The target was a DUF1934 domain-containing protein from Bacillota. The site was a largely hydrophobic patch of strands and loops with acidic residues at its edges, and the binder was a nanobody (VHH).

Target sequence: MTQFIVLKDKISDQKIYEGEGTISFEGKEKKKIAFHDKQASYIYKLYKDHCEIISESEMKVCLSLYPCQKGAGTIETPFGVIDVTTQTQKYEISEYLIELAYTLSLQGDEQLFHFGLELIEKE

Starting nanobody: EVQLVESGGGLVQPGRSLTLSCAASGFTRDVFMMGWYRQAPGKQRELVAAITKVSTYYADSVKGRFTISRDNAKNSIYLQMNSLRPEDTALYYCAYLVIRDRKVYWGQGTQVTVSS

This is the structural model for those sequences.
């Protein structure tokens, strides 16, 4: 089924995506939200105790995020594959909002991210 | 607007040296990795050298001859190219990887020609 969604970078206060997304379910333990534009595709996979974020543009980012433990991921780039670890500071999953704040650790460097994905009901 | 401007290319004889420069402006987010690619006529673009806060990478074909460096105050990177060979002839591009943008920013390129 489809739903209107807004993906926002909450650090820069910038909308990354606004439009329709595809929502699918596999039982009560897996919800998948997929959307794309000309620049990138995005997949959020919501599991019972963690989530996965997959995005693909000029680079492919695959992250696992856990609310209470470190996660892992990869970033495929023109410079090669970068292995990362994740540490989540904010993990809010509801029917209408997925809000995730996390740190990626990349070869001794740290990058902070904060995204909000809003699922907007159509009247 | 992000801009990357390469300079320092030219025509040189085999065995000589060149220094390439890349000046960057307009970035509003942290740059994770910076580097140099090259593309010879009829060939695929290849990674030559890359630099992060903690590490450097060099292609095997240039290892020991080329050195990448950075100047954070000038937001610039450099490629020192020693013992140049005819097979180093290519258009050299700088590239900046911004993880937050999920994007690689490319310069326009500077030509390096190594010939007698």
């Amino acid at each position: 089924m489809t739903q209107f969604i807004v993906l926002k970078d909450k650090i820069s206060d910038q909308k990354i995506y606004e439009g329709e997304g595809t929502i699918s379910f596999e039982g009560k333990e897996k919800k998948k939200i997929a959307f794309h534009d000309k620049q990138a595709s995005y997949i959020y996979k919501l599991y019972k105790d963690h989530c996965e974020i997959i995005s693909e543009s000029e680079m492919k980012v695959c992250l696992s995020l856990y609310p209470c433990q470190k996660g892992a991921g990869t970033i495929e780039t023109p410079f090669g594959v970068i292995d990362v670890t994740t540490q989540t500071q904010k993990y809010e999953i509801s029917e209408y909002l997925i809000e995730l704040a996390y740190t990626l650790s990349l070869q001794g460097d740290e990058q902070l991210f904060h995204f909000g994905l809003e699922l907007i009901e159509k009247e | 607007e992000v801009q990357l401007v390469e300079s320092g290319g030219g025509l040189v004889q085999p065995g000589r040296s060149l220094t390439l420069s890349c000046a960057a402006s307009g970035f509003t987010r942290d740059v994770f990795m910076m580097g140099w690619y090259r593309q010879a006529p009829g060939k695929q673009r290849e990674l030559v050298a890359a630099i992060t806060k903690v590490s450097t990478y060099y292609a095997d074909s240039v290892k020991g001859r080329f050195t990448i460096s950075r100047d954070n105050a000038k937001n610039s990177i450099y490629l020192q190219m020693n013992s140049l060979r005819p097979e180093d002839t290519a258009l050299y591009y700088c590239a900046y990887l911004v993880i937050r943008d999920r994007k690689v920013y490319w310069g326009q390129g500077t030509q390096v020609t190594v010939s007698s």

All structures and outcomes here came from computation and interface scoring, not from experiments. Numbering runs sequentially along each chain rather than following an antibody scheme.

Initially, binder Met33, Tyr37, Leu47, Ala50, Ala95 and Leu97 surrounded target Phe79, while CDR3 also reached target Met59, Ile75 and Leu106. Each step mutated the incumbent, meaning the best nanobody so far.

## Step 1: R29Q and S55Y

R29Q in CDR1 and S55Y in CDR2 were together predicted to be harmless, and the incumbent stayed. Gln29 gave up a salt bridge to target Asp9, and Tyr55 found no stable partner where serine had grazed target Gln107. That salt bridge therefore looked dispensable.

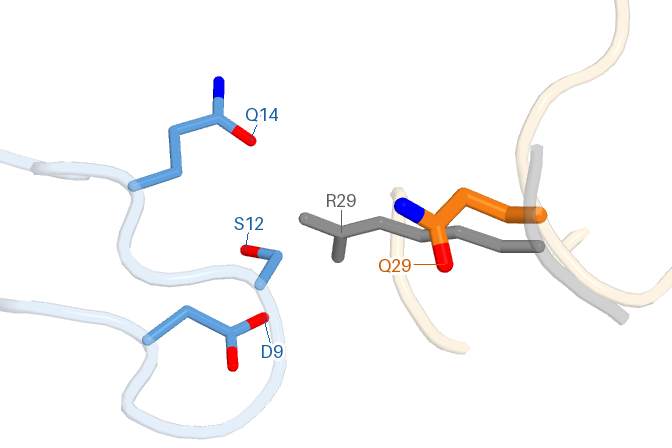
R29Q near target Asp9, Ser12 and Gln14, with the old side chain gray, the new one orange and target residues blue. Here and below, any dashes link polar atoms that lie close in one sampled model; the text goes by what most predictions agree on, which may be fewer bonds.

## Step 2: I99F

The CDR3 mutation I99F was inferior by the score. Isoleucine had rested against target Ile75 and Leu106; phenylalanine kept both and added Val61, Leu104 and Phe113. The contacts did not explain the decline, though a rigid ring may have fitted awkwardly.

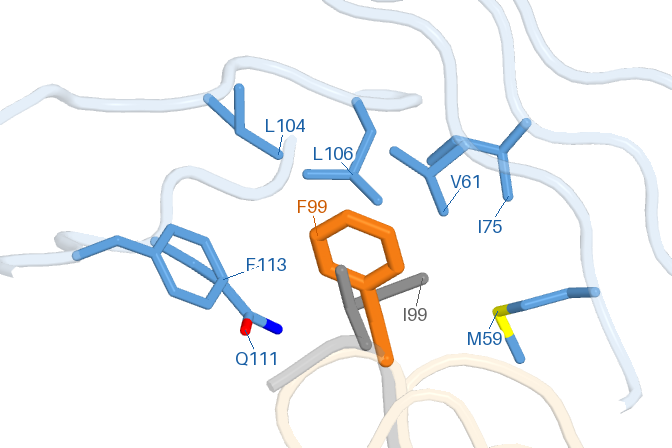
I99F among target Val61, Ile75, Leu104, Leu106 and Phe113.

## Step 3: R100L and R102H

Replacing two CDR3 arginines through R100L and R102H was predicted to be harmful. Leu100 lost a hydrogen bond to the target's Leu112 backbone while adding contact with Phe115. His102 left target Met59 for Ala40, Tyr42 and Ser55, and binder Lys53 lost its salt bridge to target Asp109. The new contacts apparently did not cover these losses.

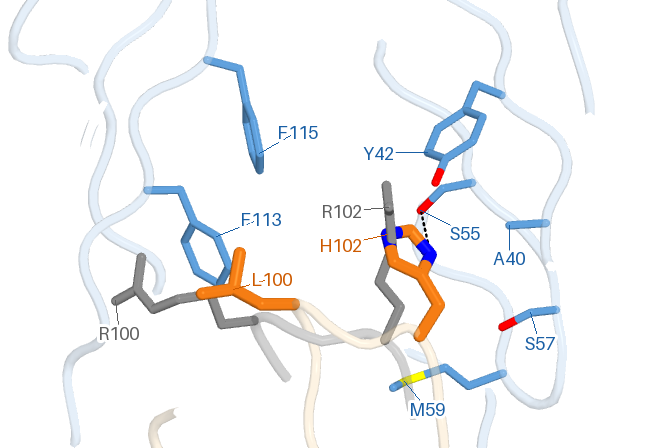
R100L and R102H with target Tyr42, Ser55, Met59, Phe113 and Phe115.

## Step 4: M34F and I99M

M34F in CDR1, paired with I99M, scored as inferior. Position 34 only brushed target Phe79 with either side chain. Met99 exchanged target Leu106 for Gln111, and binder Arg102 came off target Met59, so reduced hydrophobic packing was a plausible cause.

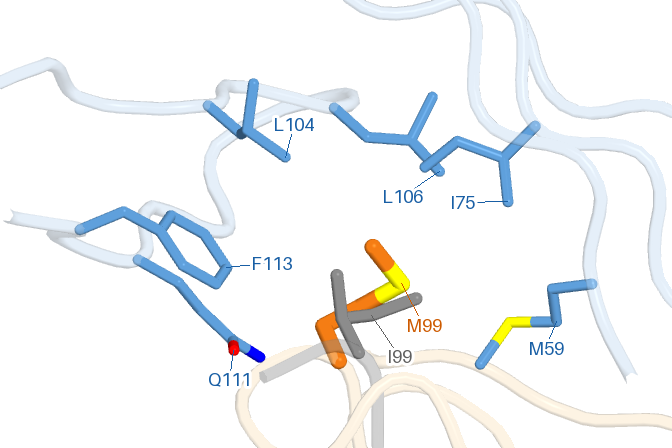
I99M beside target Ile75, Leu106 and Gln111.

## Step 5: L97N and V104Y

The CDR3 pair L97N and V104Y was predicted to do harm. Leu97 had spanned target Met59, Thr77 and Phe79, whereas polar asparagine retained only Met59. Tyr104 lay against target Glu58 and Met59 instead of Pro78, and binder Tyr37 lost its hydrogen bond to that proline's backbone. Either mutation could have loosened the hold on this target loop.

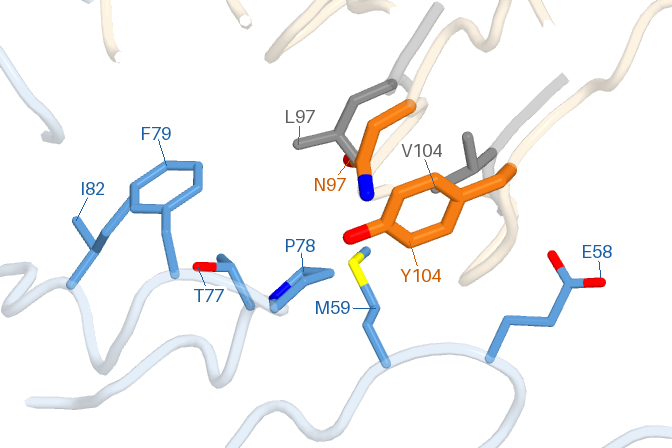
L97N and V104Y with target Glu58, Met59, Thr77, Pro78 and Phe79.

## Step 6: F32Y and R102M

With F32Y in CDR1 and R102M in CDR3, the design was superior by the score and became the incumbent. Tyr32 preserved the ring's packing and added a hydrogen bond to the target's Gln107 backbone. Met102 gave up a backbone hydrogen bond to target Ser57 but extended from Met59 to Val61, Ile75 and Phe113. A flexible, uncharged chain probably suited that greasy cluster, although the two contributions were not separated.

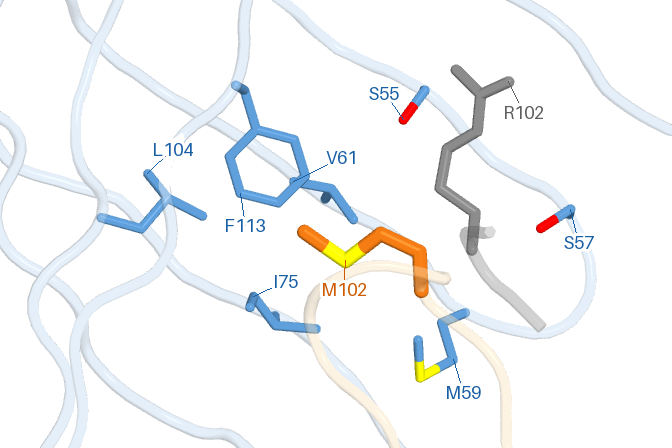
R102M among target Ser57, Met59, Val61, Ile75 and Phe113.

## Step 7: Y32F and K53N

Combining Y32F with K53N in CDR2 gave a design inferior to the new incumbent. Removing the hydroxyl cost the bond to target Gln107, and Asn53 lost lysine's marginal contact with target Gly108 and Asp109. Binder Met102 also slipped off target Ile75 and Phe113, leaving several possible causes.

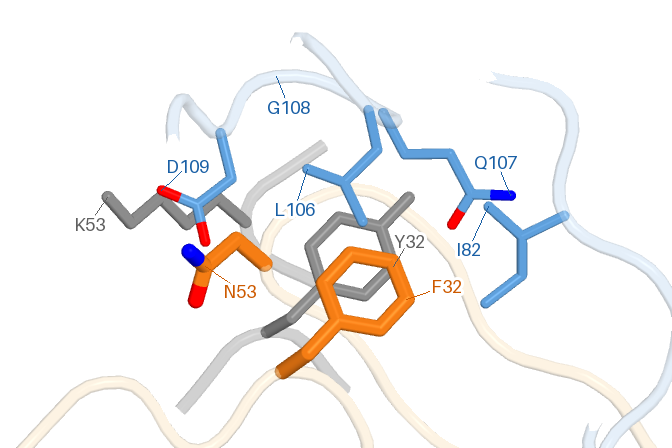
Y32F and K53N near target Gln107, Gly108 and Asp109.

## Step 8: Y32F and M33E

Y32F alongside its CDR1 neighbor M33E left the score about level and was not carried forward. The hydrogen bond to target Gln107 disappeared again, but Glu33 still lay against target Phe79, as methionine had. Binder Lys53 regained its salt bridge to target Asp109, perhaps compensating.

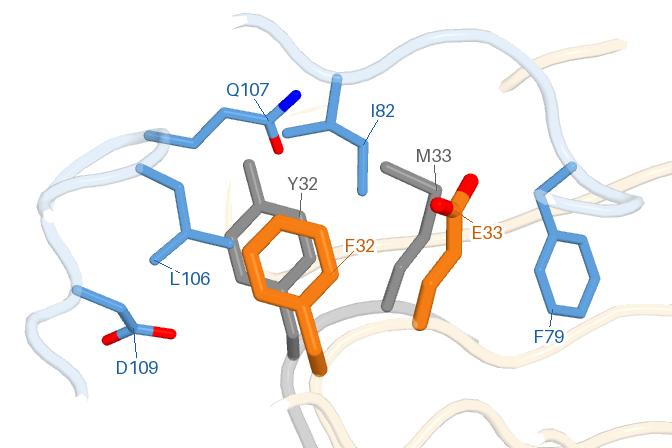
Y32F and M33E with target Phe79, Ile82, Leu106 and Gln107.

## Step 9: L97D

On its own, L97D was predicted to be very harmful. Like asparagine earlier, aspartate kept target Met59 but lost Thr77 and Phe79, and binder Met102 withdrew from target Met59 and Ile75. Stripping water from a carboxylate is costly without a partner, which likely made this nonpolar spot a poor home for it.

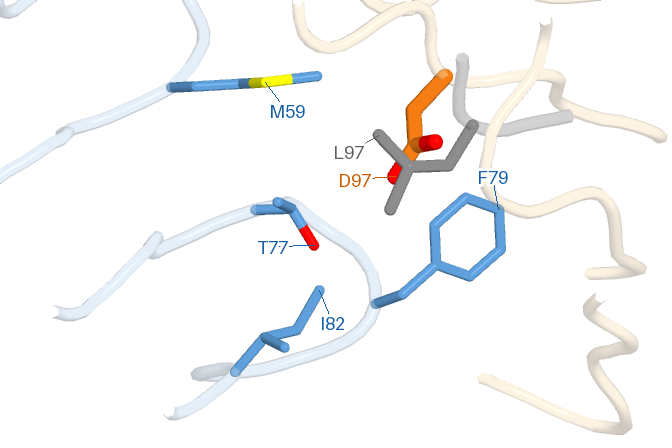
L97D beside target Met59, Thr77 and Phe79.

## Step 10: I99R and V104L

The variant carrying I99R and V104L was far inferior by the score. Ile99 had contacted target Leu106 and Gln111, and Val104 target Glu58 and Pro78. The mutant could not be placed reliably, so its contacts were unknown; a charge facing the hydrophobic strands was one possible problem.

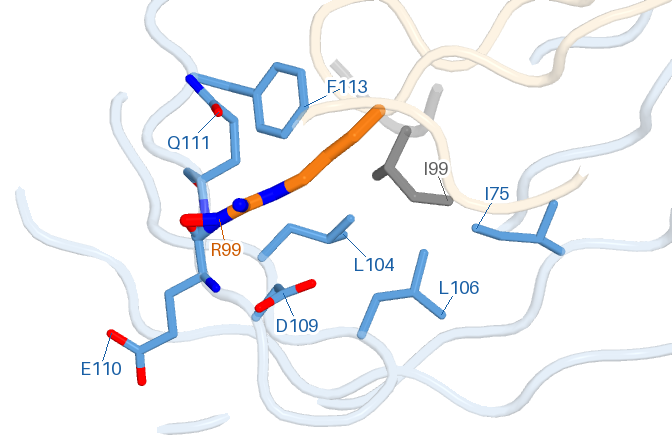
I99R with target Ile75, Leu106, Gln111 and Phe113.

## Step 11: K53R and M102R

K53R plus the reversion M102R was predicted to be harmful. Arg53 formed a salt bridge with target Asp109, but Arg102 traded the whole hydrophobic cluster around target Val61 for a hydrogen bond to target Ser55. This supported the inference that methionine had mattered in step 6.

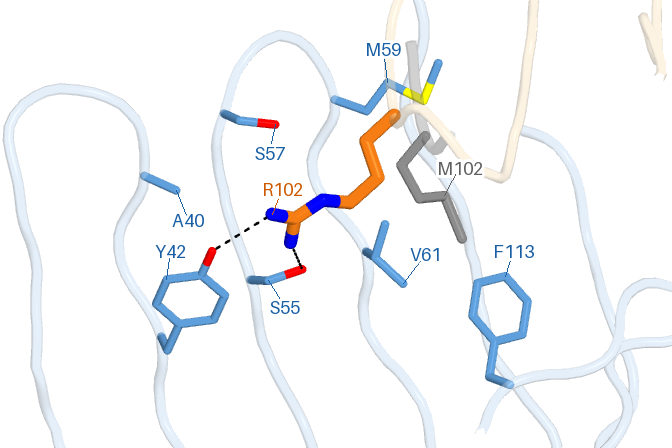
M102R near target Ser55, Met59, Val61 and Phe113.

## Step 12: Y32F and Y96A

Y32F with Y96A in CDR3 came out inferior. Phe32 kept its packing but could not hydrogen-bond to target Gln107, while position 96 hardly met target Phe79 before or after. Since Y32F had been tolerated in step 8, lost support within the nanobody from Tyr96 may have contributed.

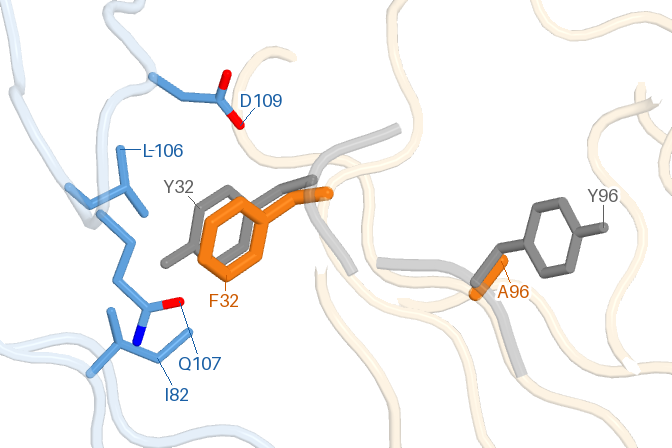
Y32F and Y96A, shown with target Ile82, Leu106, Gln107 and Asp109.

## Step 13: K103W and V104Y

Adjacent CDR3 aromatics, K103W and V104Y, were predicted to be severely harmful. Lys103 had only skimmed target Met59, while Val104 had sat against target Glu58 and Pro78. No trustworthy arrangement of the complex emerged, so crowding by the larger rings remained a guess.

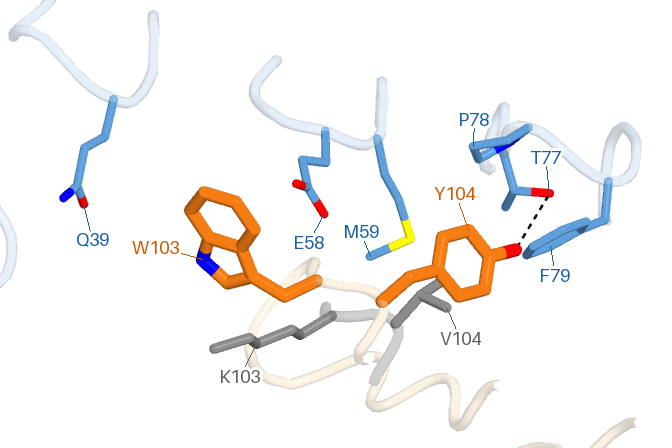
K103W and V104Y near target Glu58, Met59 and Pro78.

## Step 14: D30K and I99L

D30K in CDR1 and I99L were jointly predicted to be helpful, and both entered the incumbent. Asp30 had lacked a stable partner, whereas Lys30 made a salt bridge to target Asp109 and a hydrogen bond to the target's Glu110 backbone. Leu99 retained target Leu106 and Gln111. Charge reversal beside an acidic edge seemed the likelier contributor, though it was never tested alone.

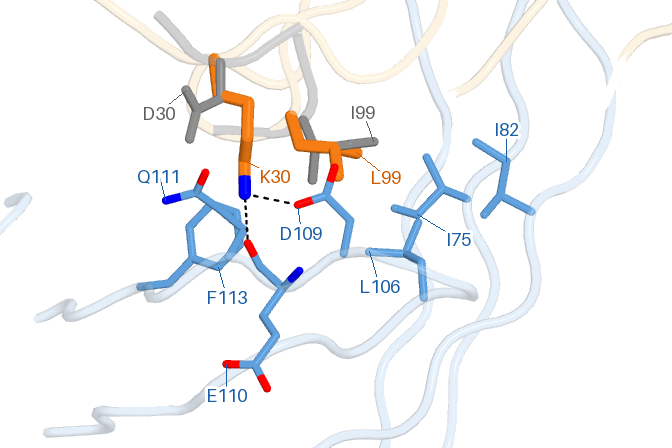
D30K and I99L with target Leu106, Asp109, Glu110 and Gln111.

## Step 15: Y32N

The single mutation Y32N was superior by the score and was kept. Tyrosine had covered target Ile82, Leu106 and Asp109; asparagine instead hydrogen-bonded to Asp109. Binder Met33 took over the Ile82 and Leu106 contacts, and binder Thr52 gained a hydrogen bond to target Gln107. The smaller residue may have let its neighbors settle closer.

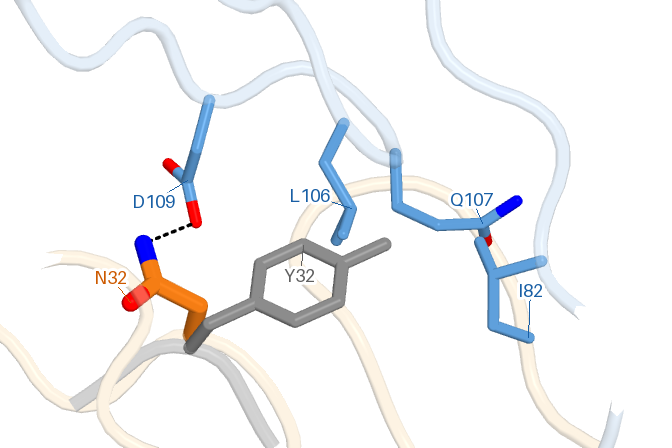
Y32N beside target Ile82, Leu106, Gln107 and Asp109.

## Step 16: K103A and V104R

K103A with V104R scored as greatly inferior. Position 103 stayed peripheral, while Arg104 kept the backbone hydrogen bond to target Glu58 but lost Pro78. The nanobody shifted, separating its Tyr37 from target Pro78 and breaking the bond from its Asn32 to target Asp109. Valine's compact shape had probably helped seat the interface.

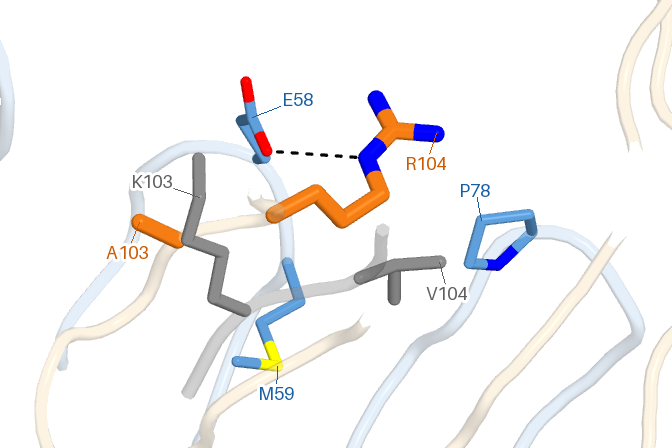
K103A and V104R near target Glu58, Met59 and Pro78.

## The best design and what the target favored

The step 15 incumbent was best overall and far superior to the start by the score. It carried D30K, F32N, I99L and R102M, and its interface was predicted with confidence.

Final nanobody: EVQLVESGGGLVQPGRSLTLSCAASGFTRKVNMMGWYRQAPGKQRELVAAITKVSTYYADSVKGRFTISRDNAKNSIYLQMNSLRPEDTALYYCAYLVLRDMKVYWGQGTQVTVSS

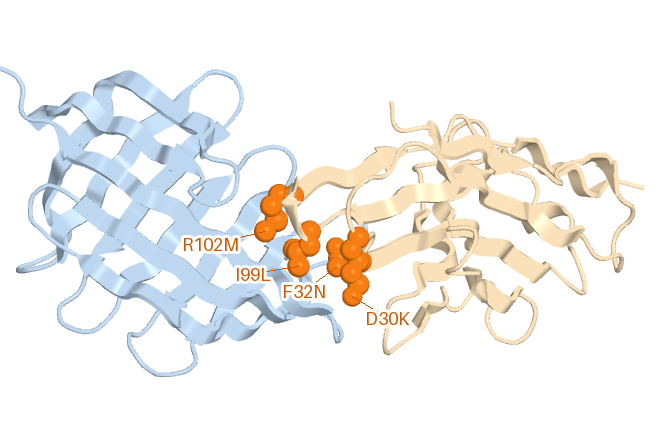
The final complex, with the target pale blue, the binder pale orange and side chains differing from the start as orange spheres.

The predictions favored a nonpolar center. Binder Met33, Leu47, Ala50, Ala95 and Leu97 enclosed target Phe79, while binder Tyr37, Val104 and Trp106 held target Pro78. Along the target's strands, the preferred binders had leucine or isoleucine at 99 and methionine at 102. At the rim, they offered lysine at 30 and a small hydrogen-bond donor at 32 to target Asp109, with CDR2 bonding to target Gln107 and Gly108.

The predictions argued against asparagine or aspartate at binder position 97 and phenylalanine at 99. On evidence from paired mutations only, they also disfavored methionine or arginine at 99, a return to arginine at 102, and side chains larger than valine at 104.